Q: The target is ribosomal RNA large subunit methyltransferase H from Bacteroidota, and the binder is a nanobody.

Target sequence: MKIILLLVGKTEFPWVRSGIELYEERLKHYVSYQRIEIQELKATSSLTRQQIKEREGDAIMKYLKPNDELILMDERGEEFTSERFASQIEKKSIHGTKNVVFAIGGAYGFSDDIYKRANEKISLSKMTFSHQMVRVIFLEQLYRAYTIIKGEPYHHK

Starting design: QVQLVESGGGLVQAGDSLRLSCAASGLTVEIIFMGWFRQAPGREREFVASIYLPAGKTYGTDSVKGRFAISRDNAKNTMYLQMNSLKPEDTAVYYCAALAWSASSGYGLYWGQGTQVTVSS

The predicted pose of the binder on its target:
């Protein structure tokens, strides 16, 4: 199973990038992993927020194969514990899922077409975070999930 | 709930050193990230230095590299910013920030109240 983290917009802050790289280095020992950063579009006099979402959605769609599982990081998504997250990751691996794509959208969120294509939506917290900080939080949770799956001493209930 | 308490600020001369402390307290939390940010009058808050825990990976902004060092005392749950060769442009309110996780409340981003650092020429 391969995990793909698909990000709309480059990682802007060096201290966020430092956190991303830390957990990516740890993840490489557990799972085939890739990060993809899609160019973020800026609002102009000729582009509305809705048009930006649609163009970003089209760009996201280009990275998706028909059988890829698309999971959106969305505040309205299902919250679950680190143990449940680990269990769901493990179930997808056992079921032979080839690619699991986790997407973090741009400043204006996801297009309707992306919501229709998505298999799941998850929320990492009840609190709102910037799209930059969500990247580090997700990778820490993914690393934590693999330590739970392997029974390693990192996660404490 | 995490509480962050900064200390060690003050008035110093250019070329002097200061050590800022940030003590974190709270029930059943894991601190994943700690960082220092600063805000000079009329300017936006800017990043200074960070440490990711428990690995201890650090990063400092270019303007303070070689002069400032971030560290943590694991036993005391306290982060430090050693500031050497201070310059008047380092004058700011310095804020401690932490990203913490708990089983009961999930992730939270927390800020201290700030400590004033003033460097006179």
């Amino acid at each position: 199973m391969k995990i793909i983290l698909l990000l709309v917009g480059k990682t802007e802050f060096p201290w966020v990038r430092s956190g991303i790289e830390l957990y990516e280095e740890r993840l490489k020992h557990y799972v085939s992993y890739q990060r993809i950063e899609i160019q973020e579009l800026k609002a102009t006099s000729s582009l509305t927020r809705q048009q930006i979402k649609e163009r970003e959605g089209d760009a996201i769609m280009k990275y998706l194969k028909p059988n890829d599982e698309l999971i959106l990081m969305d505040e309205r998504g299902e919250e679950f514990t680190s143990e449940r997250f680990a269990s769901q990751i493990e179930k997808k691996s056992i079921h032979g899922t080839k690619n699991v794509v986790f997407a973090i959208g741009g400043a204006y969120g996801f297009s309707d077409d992306i919501y229709k294509r998505a298999n799941e939506k998850i929320s990492l917290s009840k609190m709102t975070f910037s799209h930059q900080m969500v990247r580090v939080i997700f990778l820490e949770q993914l690393y934590r999930a693999y330590t739970i799956i392997k029974g390693e001493p990192y996660h404490h209930k | 709930q995490v509480q962050l308490v900064e200390s060690g600020g003050g008035l110093v001369q250019a070329g002097d050193s200061l050590r800022l402390s940030c003590a974190a307290s709270g029930l059943t939390v894991e601190i994943i990230f700690m960082g220092w940010f600063r805000q000079a009058p009329g300017r936006e808050r800017e990043f200074v230095a960070s440490i990711y825990l428990p690995a201890g990976k650090t990063y400092g902004t270019d303007s303070v590299k070689g002069r400032f060092a971030i560290s943590r005392d694991n036993a005391k749950n306290t982060m430090y910013l050693q500031m050497n060769s201070l310059k008047p442009e380092d004058t700011a309110v310095y804020y401690c920030a932490a990203l913490a996780w708990s089983a009961s409340s999930g992730y939270g981003l927390y800020w201290g109240q700030g400590t004033q650092v003033t460097v006179s020429s």

How does the nanobody sit on the target?

A: All structures and binding effects here are computed predictions, not laboratory measurements. Numbering runs sequentially along each chain, without an antibody scheme.

The binder's F33, F37, F47 and Y59 gather around target W15. In CDR2, Y52 and A55 lie against the helix bearing target L22, P54 touches target Y154, and K57 forms a salt bridge with target E21. In CDR1, E30 pairs with target R144 and I32 meets target E140. CDR3 places L99, W101 and Y107 along the target helix that includes M133 and R144.

Q: Does Y52F, in CDR2, improve, impair or maintain binding?

A: It likely impairs it. Binder Y52 hydrogen-bonds to the backbone of target W15 and rests against S18, G19, L22 and V136. Phenylalanine keeps most of that packing, but lacks the hydroxyl and loses the bond and the S18 contact. Binder A55 also leaves target L22. A hydrogen-bond donor seems useful here, and Y52 stays.

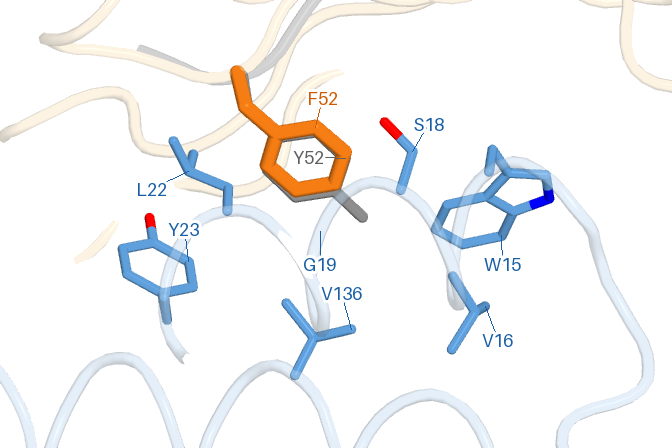
Y52F is shown near target W15, S18, L22 and V136, with the old side chain gray, the new one orange and target residues blue. The close-ups each come from a single predicted structure, whose polar contacts are dashed; the description keeps to bonds found in a majority of the models.

Q: With L53Y in CDR2 and G108K in CDR3, is binding stronger or weaker?

A: Much weaker, by prediction. Originally, binder L53 only grazes target Y23, and G108 grazes target M127 and F129. The variant has no reliable placement on the target. The larger side chains may not fit, but neither can be blamed separately, and both are dropped.

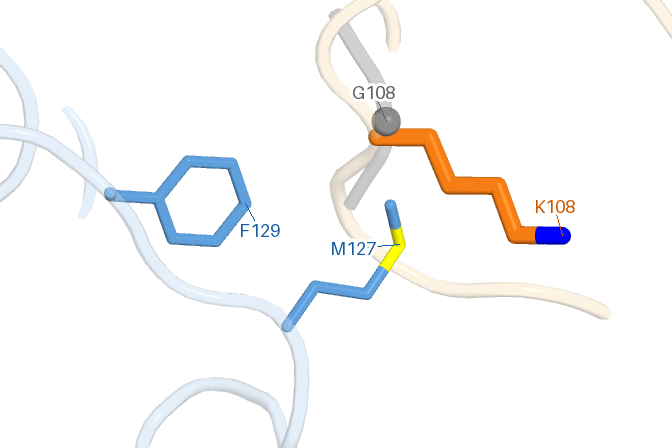
G108K is shown beside target M127 and F129.

Q: What is the binding consequence of E30K in CDR1 with S50I in CDR2?

A: Reduced binding is predicted. Binder K30 touches target Y154, but puts a positive charge beside target R144, where there was a salt bridge. Binder I50 meets target W15 more fully than serine does. Elsewhere, binder Y59 gains target S18, while Y52 loses target V136 and A55 loses target L22. Charge repulsion is a plausible cause, though it is not isolated. The starting design stands.

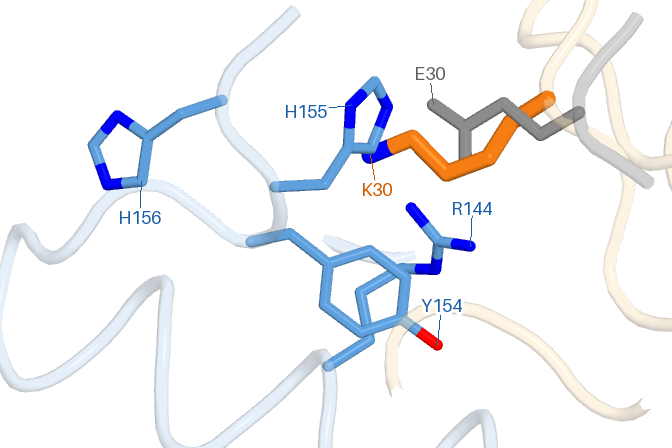
E30K is shown with target R144, Y154, H155 and H156.

Q: Would P54A with A55V, both in CDR2, improve, impair or maintain binding?

A: They likely maintain it. Binder position 54 still touches target Y154, and position 55 still touches target L22. These small nonpolar exchanges reach nothing new, and neither is kept.

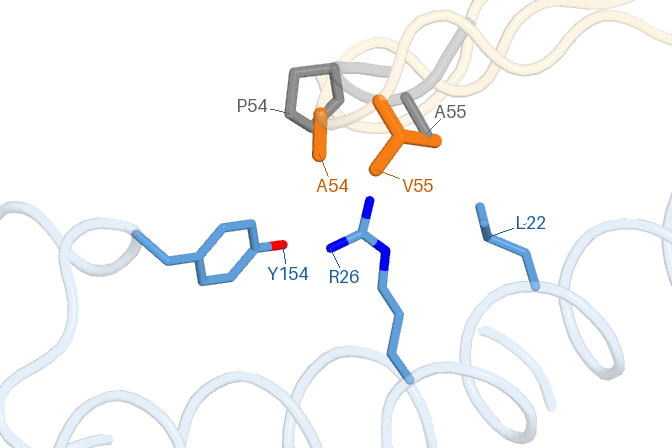
P54A and A55V are shown near target L22, R26 and Y154.

Q: Stronger or weaker with I32W in CDR1 and L109R in CDR3?

A: Far weaker in the prediction, with no dependable bound arrangement. In the starting design, I32 lies against target E140 and L109 brushes target F129. Tryptophan could crowd the first site, or arginine's charge could suit the aromatic neighbour poorly. Both are discarded.

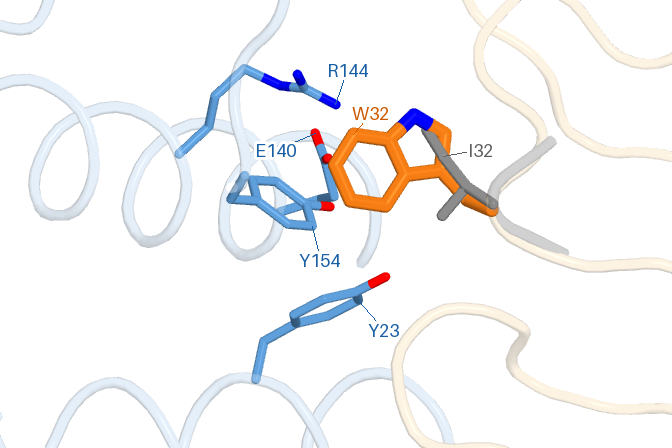
I32W is overlaid on the earlier design's pose, near target Y23, E140, R144 and Y154.

Q: How would you sum up Y52L with A55I, in CDR2?

A: Greatly reduced predicted binding. The complex becomes too uncertain to read contacts from. Leucine cannot make binder Y52's hydrogen bond to target W15 and has no flat ring to lay against the helix. That may explain the loss, although binder I55 could also fit badly beside target L22. Neither carries forward.

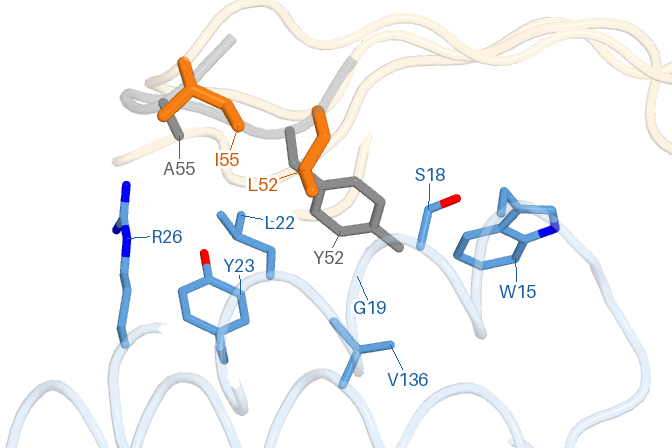
Y52L and A55I are shown with target W15, G19, L22, Y23 and R26.

Q: What is your estimate for Y107P with G108D, in CDR3?

A: They likely impair binding severely, leaving no trustworthy pose. Binder Y107 normally contacts target F129, I137 and Q141 and hydrogen-bonds to E140 and Q141. Proline offers neither that reach nor a hydroxyl, while aspartate adds charge near the nonpolar target M127 and F129. Either could also reshape the loop. The starting design remains the best design so far.

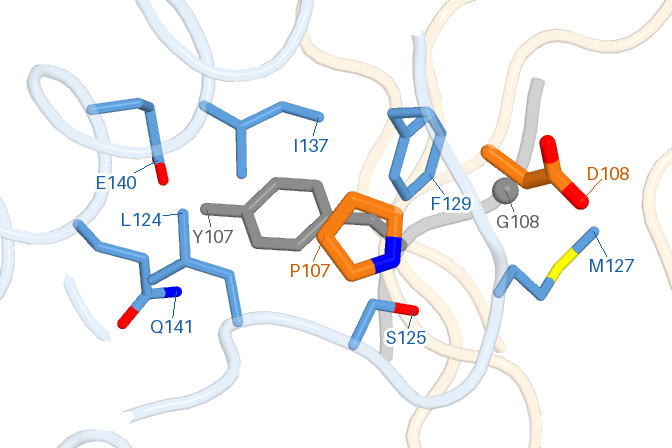
Y107P and G108D are overlaid on the earlier design's pose, near target M127, F129, I137, E140 and Q141.

Q: Is binding stronger or weaker with E30D in CDR1 and W101F in CDR3?

A: Stronger, as modelled. Binder D30 keeps the salt bridge to target R144 with a shorter side chain. Binder W101 lies against target R144 and H155, whereas F101 lies against R144 and Q141. The smaller residues may fit more comfortably around the arginine, though their contributions cannot be separated. This variant becomes the best design so far.

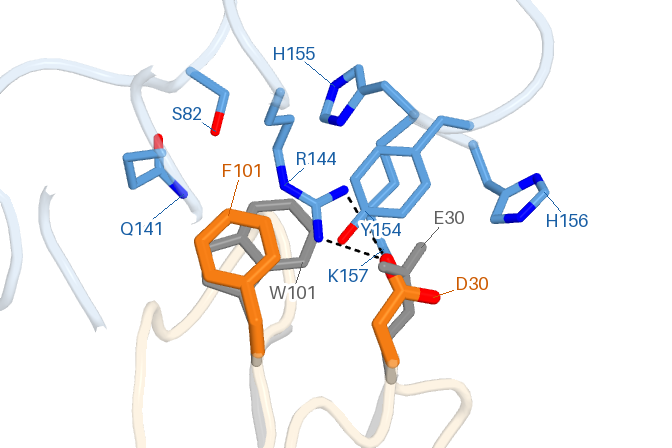
E30D and W101F are shown near target Q141, R144, Y154 and H155.

Q: What does adding L109F, in CDR3, do to binding?

A: It is predicted to enhance it. Where leucine only skims target F129, binder F109 settles against both F129 and M133, although binder L99 loses its contact with M133. The larger ring probably covers this hydrophobic patch better. L109F joins the best design so far.

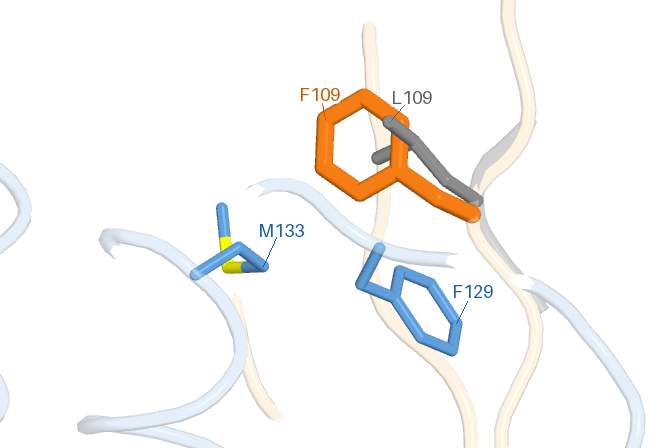
L109F is shown beside target F129 and M133.

Q: Does L99F, also in CDR3, improve, impair or maintain binding?

A: It likely impairs it badly. Binder L99 rests on target I137, and with phenylalanine there the nanobody finds no convincing position. Both residues are hydrophobic, so the trouble is presumably the ring's size or shape. L99 stays.

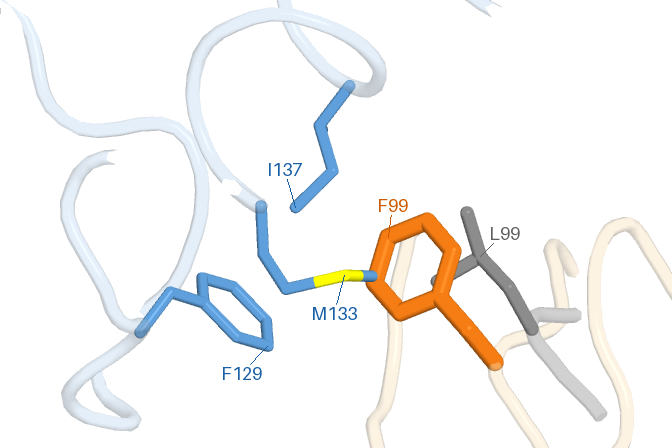
L99F is shown with target F129, M133 and I137.

Q: Which word fits D30W, in CDR1: stronger or weaker?

A: Weaker, by a wide predicted margin. Binder W30 spreads across target R144, Y154, H155 and H156, but gives up the salt bridge. Binder Y107 also loses a hydrogen bond that it makes to the backbone of target Q141 in the best design so far. Broader contact apparently cannot repay these polar losses, so D30 is retained.

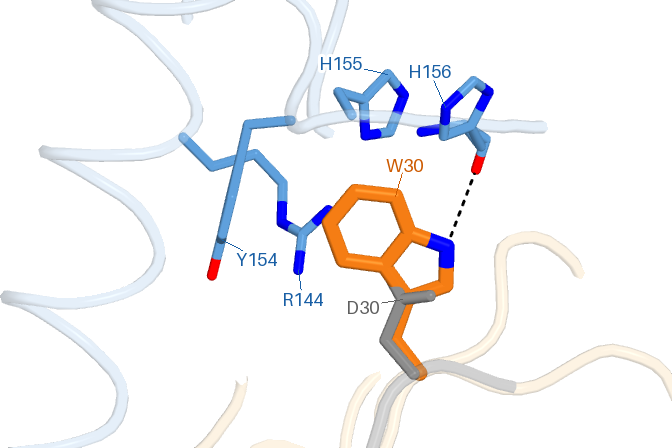
D30W is shown among target R144, Y154, H155 and H156.

Q: What is the consequence of F33R in CDR1 with Y107I in CDR3?

A: Sharply reduced binding is expected, and no reliable complex emerges. The variant removes binder F33's ring from target W15, along with binder Y107's ring and its hydrogen bonds to target E140 and Q141. Either loss could be responsible, and both aromatic residues stay.

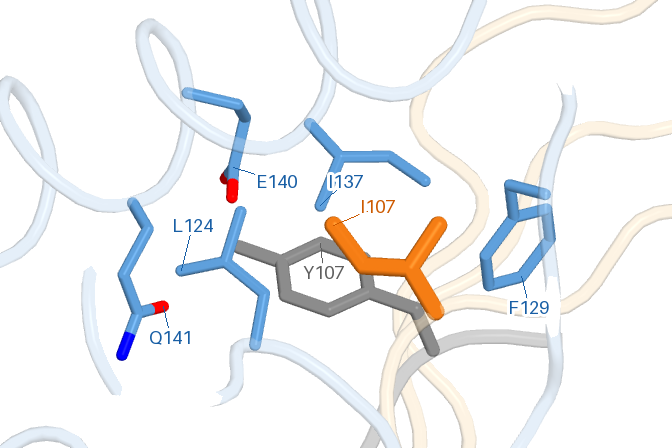
Y107I is overlaid on the earlier design's pose, near target F129, I137, E140 and Q141.

Q: Do L99G and F101L, in CDR3, help, hurt or leave binding alone?

A: They likely hurt it greatly. Glycine removes the side chain that meets target I137, and leucine replaces the ring lying against target R144. The new contacts are too uncertain to describe, but lost packing or a floppier loop would be reasonable explanations. Neither replacement is adopted.

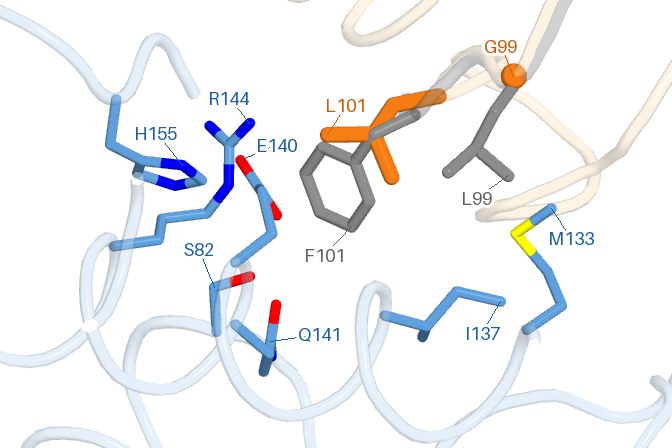
L99G and F101L are overlaid on the earlier design's pose, near target M133, I137, Q141 and R144.

Q: Stronger or weaker with Y52W and A55F, in CDR2?

A: Stronger, according to the prediction. Binder W52 preserves tyrosine's packing and the hydrogen bond to the backbone of target W15, and adds target Y23. Its ring NH can donate that bond, unlike the side chains of phenylalanine or leucine. Binder F55 extends beyond target L22 to Y23, R26, Y143 and Y154, a largely aromatic surface that alanine and valine do not cover.

Elsewhere, binder K57 gains target S18, L99 shifts from target I137 to M133, and Y107 loses its bond to the backbone of target Q141. The credit belongs to the pair, and both enter the best design so far.

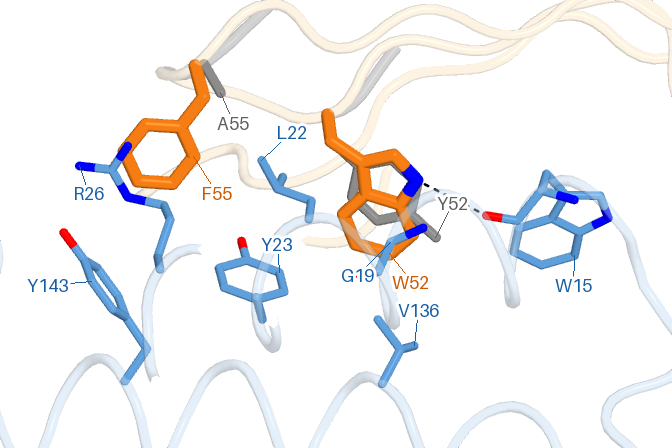
Y52W and A55F are shown with target W15, L22, Y23, R26, V136 and Y143.

Q: How would you summarise L53V in CDR2 with A100T in CDR3?

A: Essentially unaltered predicted binding. Binder position 53 loses a marginal touch on target Y23, and position 100 has no lasting contact either way. Binder W52 trades its bond to target W15 and its packing on S18 for a hydrogen bond to S18. Binder Y59 gains target S18, while F55 loses target Y154. These shifts seem to balance, and the variant is not kept.

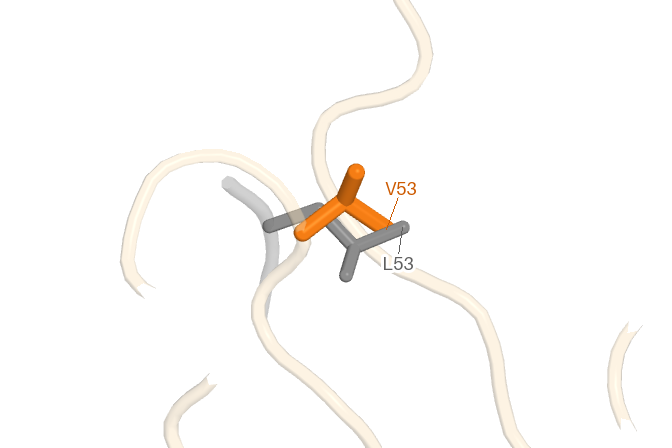
L53V is shown with no target residue close enough to draw.

Q: Does S105L, in CDR3, improve, impair or maintain binding?

A: It likely maintains it. Binder S105 hardly reaches target K126, and leucine makes no persistent contact, so the position appears peripheral. Binder L99 regains target I137 without a clear benefit. S105 stays.

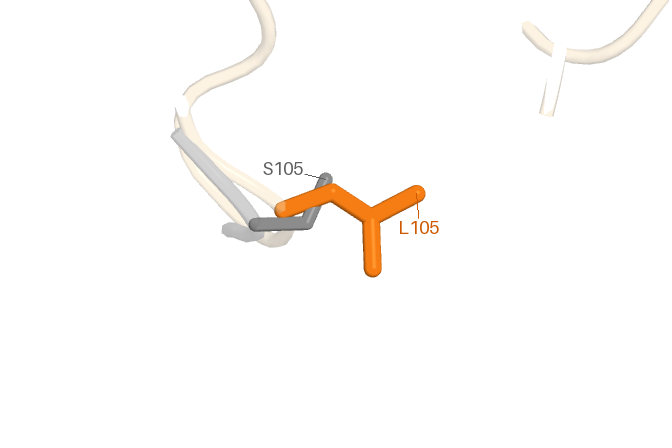
S105L is shown with no target residue near enough to include.

Q: Which design is best overall?

A: The one carrying E30D, Y52W, A55F, W101F and L109F. It is predicted to bind far better than the start, with a confidently modelled interface.

Final design: QVQLVESGGGLVQAGDSLRLSCAASGLTVDIIFMGWFRQAPGREREFVASIWLPFGKTYGTDSVKGRFAISRDNAKNTMYLQMNSLKPEDTAVYYCAALAFSASSGYGFYWGQGTQVTVSS

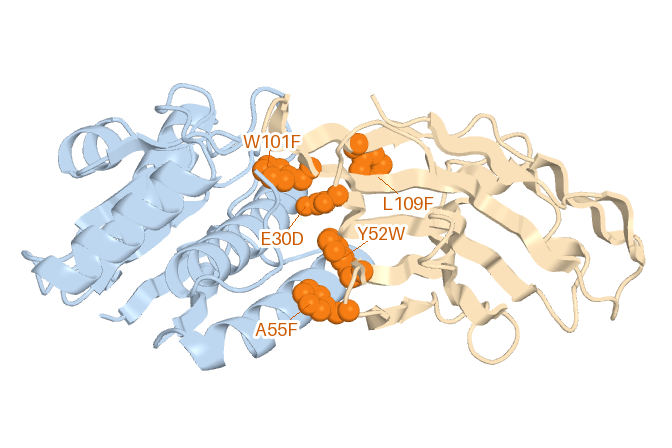
The whole final complex is shown with the target pale blue, the binder pale orange and side chains that differ from the start as orange spheres.

Q: What does this target want from a binder?

A: The predictions favor aromatic packing with well-placed polar groups. Around target R144, they favor an acid at binder position 30 and a ring at 101, with aspartate and phenylalanine the best pairing tried. Along the helix from target W15 to R26, they favor an aromatic hydrogen-bond donor at binder position 52, especially tryptophan paired with phenylalanine at 55. The hydrophobic patch around target M133 suits phenylalanine at binder position 109 but leucine at 99.

They also favor keeping binder Y107 against target E140 and Q141, and binder F33, F37 and F47 around target W15. That evidence is less direct, since Y107 and F33 change only in paired replacements, and F37 and F47 never change.

The things to avoid are losing the acid at binder position 30, removing the donor at 52, and assuming that more bulk always helps, since a large ring at 30 or 99 is predicted to cost a great deal of binding.